# Side-chain edits in a minibinder against a Chloroflexota HAD family hydrolase

The binder covered a patch of loops on a HAD family hydrolase from Chloroflexota, a surface that mixed aromatic, aliphatic and acidic side chains. All structures and outcomes here were computed, and no binding was measured.

Target sequence: MRLKIFFDVDYTILAVDNSLRPGTRDTFEKLISDGHDVYIWSGVGLRNAEIRHHDLQDLVSGVYRKPIQNYVAGLLEFDVPHWPDFVIDDYPEIVETFGGVVCQPYYFRSASDDEMERIYGIISEFAETGESAQVGYRAATNGRPPTQE

Starting binder, 70 residues: QPLNLDFDGPLTEVEQAAFIAEAARLRAAGSPEARRQLNELFRLGAAVESGEPLSPAEKERLREFLRRHQ

At the start, binder residues L11, in a loop, and Q16, F19, I20 and A23, in helix 1, lay against a target surface formed by V16, Y107 and F108. Further along that helix, R27 reached the target's D90, Y91 and Y107. From helix 2, F42 met the target's Y11 and Y107, while E49 met its V16, D17 and F108.

A script chose the edits. Each step was made on, and compared with, the best design so far, called the template.

## Step 1: I20T

I20T was a gain for predicted binding. In helix 1, isoleucine had touched the target's Y107 and F108, whereas threonine touched only Y107. A smaller, more polar side chain may have eased the fit beside these rings, although the contacts alone did not explain the gain. T20 was carried forward in the new template.

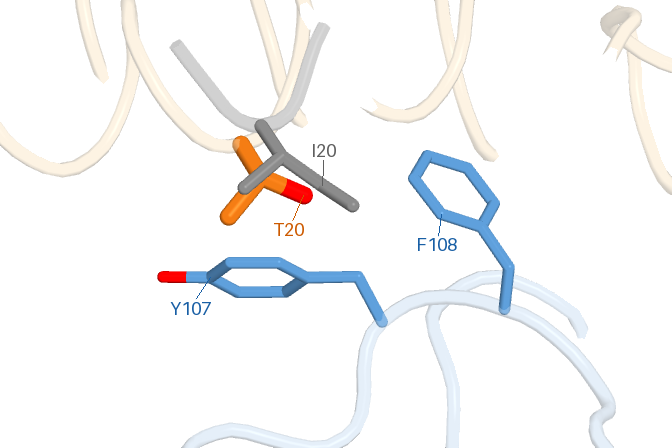
I20T beside target Y107 and F108, with the old side chain in gray, the new one in orange and target residues in blue. Here and below, any dashes link polar atoms that lie close in one sampled model; a bond that most other predictions lack is treated as absent in the text.

## Step 2: F19W and T20F

With F19W and T20F, the predicted interaction suffered severely. In the template, F19 lay against the target's V16, Y107 and F108, and T20 against Y107, but the variant could not be placed reliably. Enlarging adjacent helix 1 residues may have crowded the site, though neither edit could be blamed individually. The template was kept.

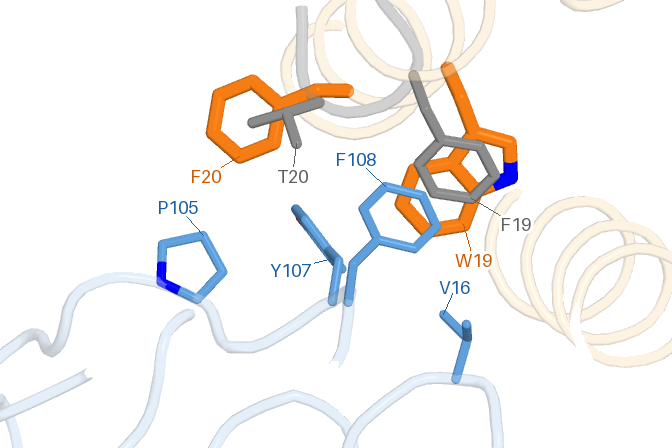
F19W and T20F with target V16, P105, Y107 and F108.

## Step 3: Q16I

The Q16I variant showed much poorer predicted binding. Isoleucine still touched the target's F108 from helix 1, but contacts changed elsewhere. Binder residues F19 and E49 left the target's V16, and R27 lost its hydrogen bond to the backbone of target D90.

In exchange, F42 reached target V16 and E49 formed a salt bridge with target R109. Replacing flexible, polar glutamine with a branched hydrocarbon apparently shifted the binder into a poorer fit. The edit was dropped.

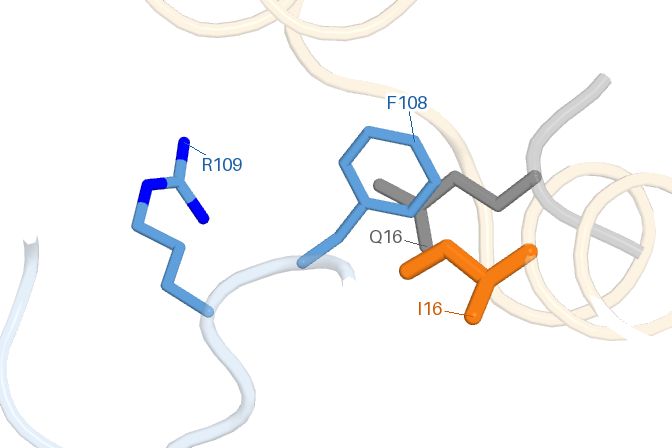
Q16I with target F108 and R109.

## Step 4: F19Y

With F19Y, the binder ranked below the template in predicted binding. Tyrosine touched the same target residues as phenylalanine: V16, Y107 and F108. The added hydroxyl gained no hydrogen bond to the target, so it may have been costly to accommodate in this largely nonpolar space. F19 was retained.

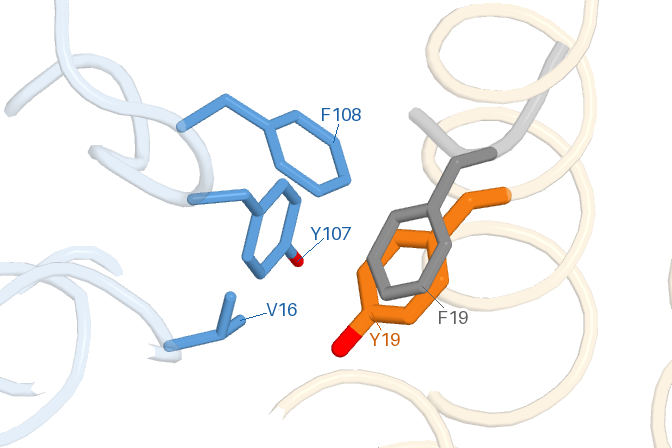
F19Y with target V16, Y107 and F108.

## Step 5: K59E

Given K59E, the binder was predicted to be an essentially unchanged partner for the target. Position 59 lay in helix 3, and neither lysine nor glutamate made a lasting contact, which probably explained why reversing the charge mattered so little. Binder A46 newly touched the target's V16, without evident benefit. The edit was not adopted.

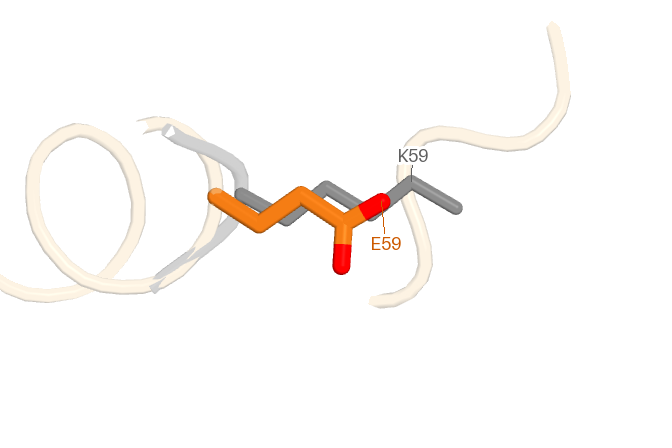
K59E, with no target residue near enough to draw.

## Step 6: A28R

The model indicated that A28R left the strength of the interface about the same. Neither alanine nor the long, positive arginine engaged the target from this helix 1 position. Binder E49 moved away from the target's D17, but separating these like charges brought no net gain. The template was unchanged.

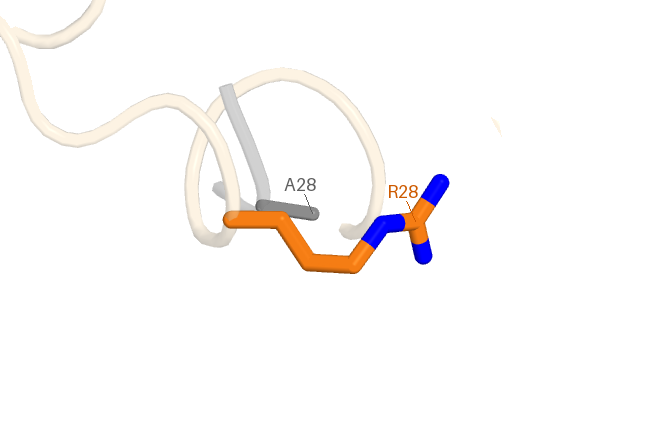
A28R, with no target residue close enough to show.

## Step 7: F19Y and F42L

Together, F19Y and F42L were a large loss for predicted binding. Y19 kept the target's Y107 and F108 but lost V16, and binder E49 stopped touching target D17. In helix 2, L42 still met the target's Y11 and Y107.

The loss exceeded that of F19Y alone on the same template, suggesting that leucine added to the damage, perhaps by offering the target's tyrosines less surface than a flat ring. Both edits were discarded.

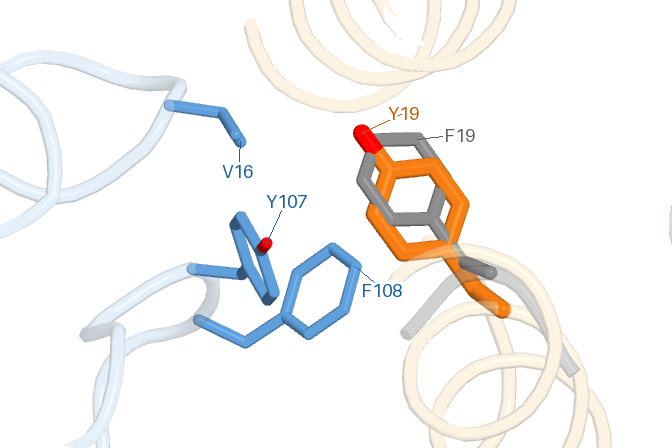
F19Y with target V16, Y107 and F108.

## Step 8: F19V and F42I

The modelled interaction suffered heavily with F19V and F42I. The short valine reached only the target's F108, losing V16 and Y107, while I42 remained against target Y11 and Y107. Elsewhere in the binder, T20 left target Y107, E49 left D17, and A46 gained V16.

Exchanging both rings for smaller, branched side chains probably left the interface underfilled, but their separate effects were unresolved. Neither edit was kept.

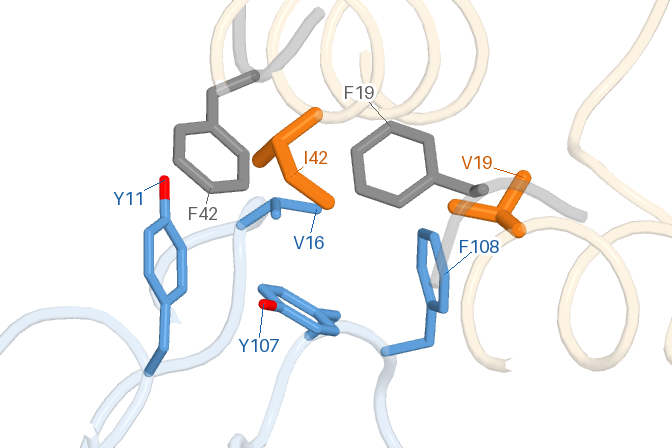
F19V and F42I with target Y11, V16, Y107 and F108.

## Step 9: F42Y and S50T

The variant with F42Y and S50T, both in helix 2, showed better predicted binding. Y42 preserved the ring contacts with the target's Y11 and Y107 and added a hydrogen bond to Y107. T50, a methyl group larger than serine, rested against target D17, where S50 had made no stable contact.

Binder A46 also gained the target's V16, and E49 moved away from D17, although those changes had appeared separately in steps 5 and 6 without benefit. The hydrogen bond and the threonine contact were therefore the likelier causes, but neither edit was tested alone. Both joined T20 in the new template.

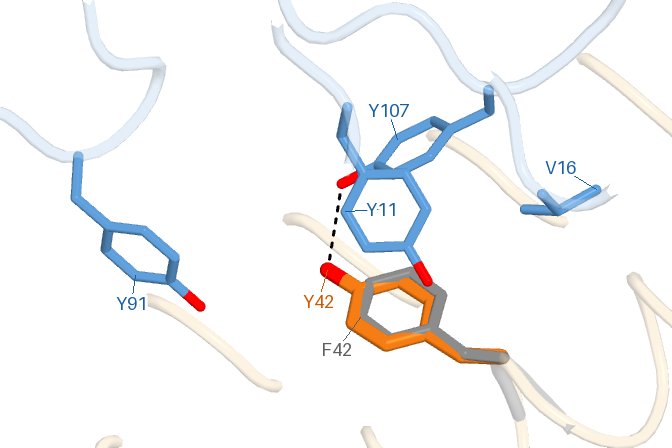
F42Y with target Y11, V16, Y91 and Y107.

## Step 10: L11W and Q16M

With L11W and Q16M, the binder ranked far below the template in predicted binding. The loop residue and the helix 1 residue both still touched the target's F108, while binder E49 again approached the like charge of target D17. The bulk of tryptophan or the loss of the glutamine amide could have been responsible, but the contacts did not distinguish them. The pair was rejected.

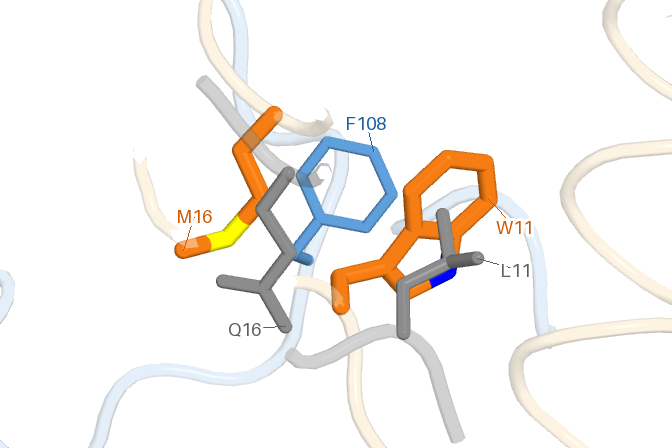
L11W and Q16M with target F108.

## Step 11: F19G

F19G was predicted to make the binder a far looser partner. F19 lay against the target's Y107 and F108 in this template, and without its ring the model found no dependable binding position. Glycine probably left a gap at the interface and may also have destabilized helix 1. F19 stayed.

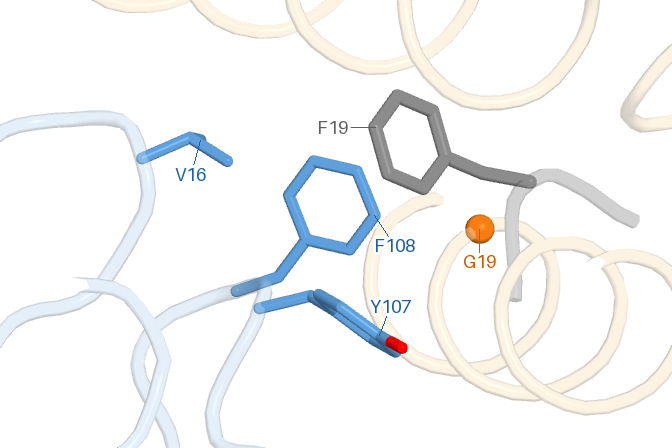
F19G with target V16, Y107 and F108.

## Step 12: A28R

According to the model, A28R on the updated template left binding roughly intact. As in step 6, neither side chain held a contact with the target, so the added charge apparently had no partner there. The edit was not carried forward.

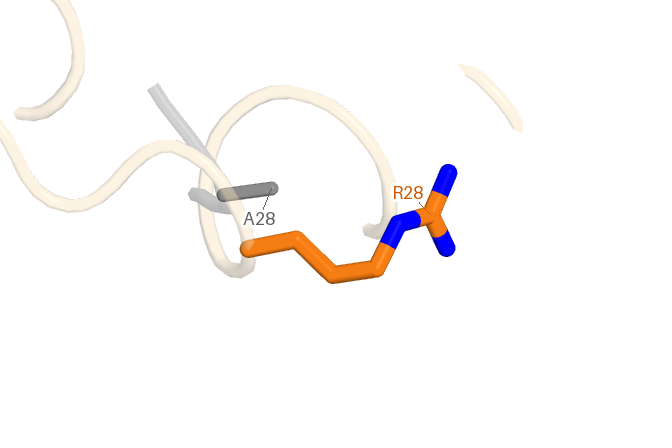
A28R, with no target residue within drawing range.

## Step 13: F19L

F19L was a large loss for predicted binding. Where phenylalanine had met the target's Y107 and F108, the leucine variant yielded no trustworthy placement. Leucine is hydrophobic and favors helices, so the result suggested that this position needed the size and flat shape of the ring as well. The template was retained.

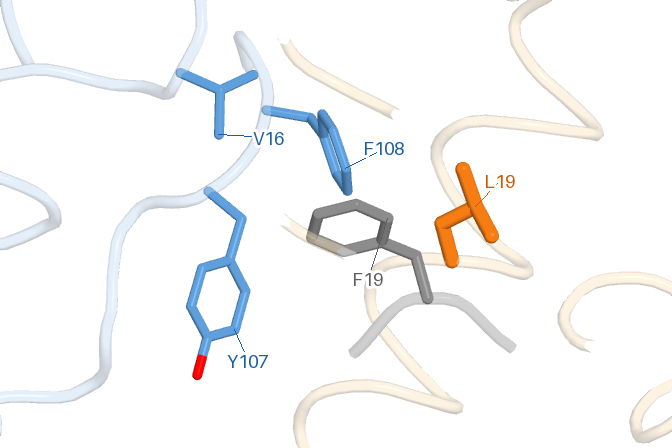
F19L with target V16, Y107 and F108.

## Step 14: N39Q and G45A

The predicted interaction was essentially unaffected by N39Q and G45A, both in helix 2. Neither amide at position 39 engaged the target consistently, and alanine at 45, like glycine, only grazed the target's V16. Binder T20 lost its contact with target Y107 at no apparent cost. These modest enlargements seemed too peripheral to matter and were not adopted.

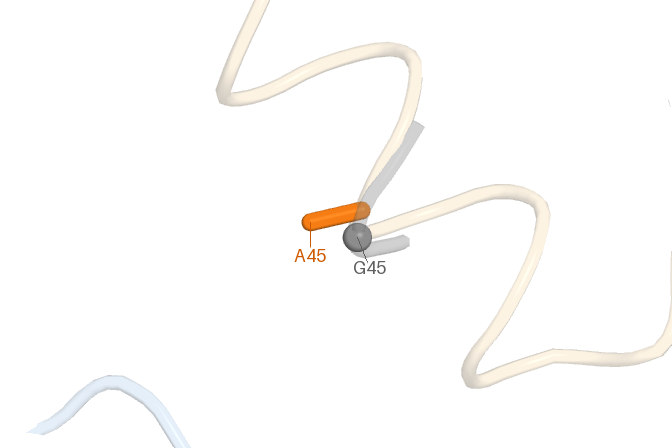
G45A, with no target residue near enough to appear.

## Step 15: R27Y

The R27Y variant showed poorer predicted binding. From helix 1, arginine had formed a salt bridge with the target's D90 and rested against Y91. Tyrosine kept Y91 and added target P92, but carried no charge to pair with D90. The extra nonpolar contact apparently did not compensate for the salt bridge, and R27 was kept.

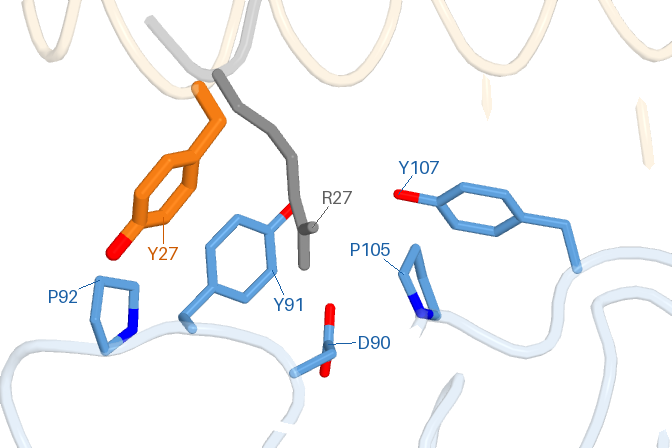
R27Y with target D90, Y91, P92, P105 and Y107.

## Step 16: Q16F

With Q16F, the binder fell below the template in predicted binding. Glutamine had touched the target's F108, but the variant adopted a different pose, with F16 against the target's A49, E50 and H53. As with isoleucine, a hydrophobic replacement may have unsettled the original fit, although the changed pose prevented a direct comparison. The edit was dropped.

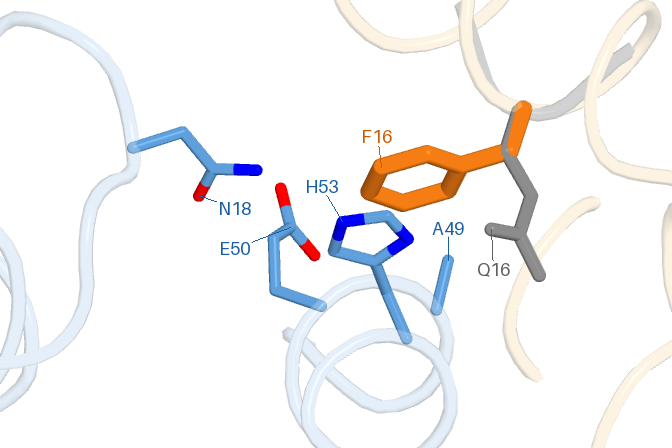
Q16F with target N18, A49, E50 and H53, with the old binder superimposed on the new pose.

## The final design

The best design came from step 9 and carried I20T, F42Y and S50T. Its predicted binding was far better than that of the starting binder, and its interface was modelled with confidence.

Final binder: QPLNLDFDGPLTEVEQAAFTAEAARLRAAGSPEARRQLNELYRLGAAVETGEPLSPAEKERLREFLRRHQ

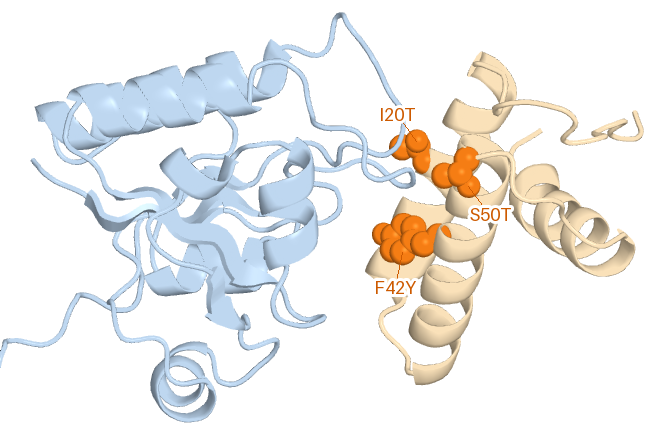
The final complex, with the target in pale blue, the binder in pale orange and side chains that differ from the start as orange spheres.

## What the target wants from a binder

The predictions favored a close fit around the target's Y107 and F108, with phenylalanine at binder position 19. Tyrosine there was worse, and leucine or glycine far worse. Binder L11 and Q16 also lay against F108, and every variant with a hydrophobic replacement for Q16 lost ground. Beside target Y107, threonine was preferred to isoleucine at position 20, with the small A23 nearby.

At binder position 27, the predictions favored arginine, whose positive charge paired with the target's D90. At position 42 they favored an aromatic ring against target Y11 and Y107. The best combination was Y42, hydrogen bonded to Y107, together with T50 against target D17. Binder A46 and E49 covered the target's V16, and E49 also touched F108.

The changes to avoid, on these predictions, were shrinking the ring at 19, alone or with that at 42, adding bulk at 19 and 20 together, making 16 hydrophobic, and removing the charge at 27. The edits tried at binder positions 28, 39, 45 and 59, which had little or no contact with the target, made no appreciable difference to predicted binding.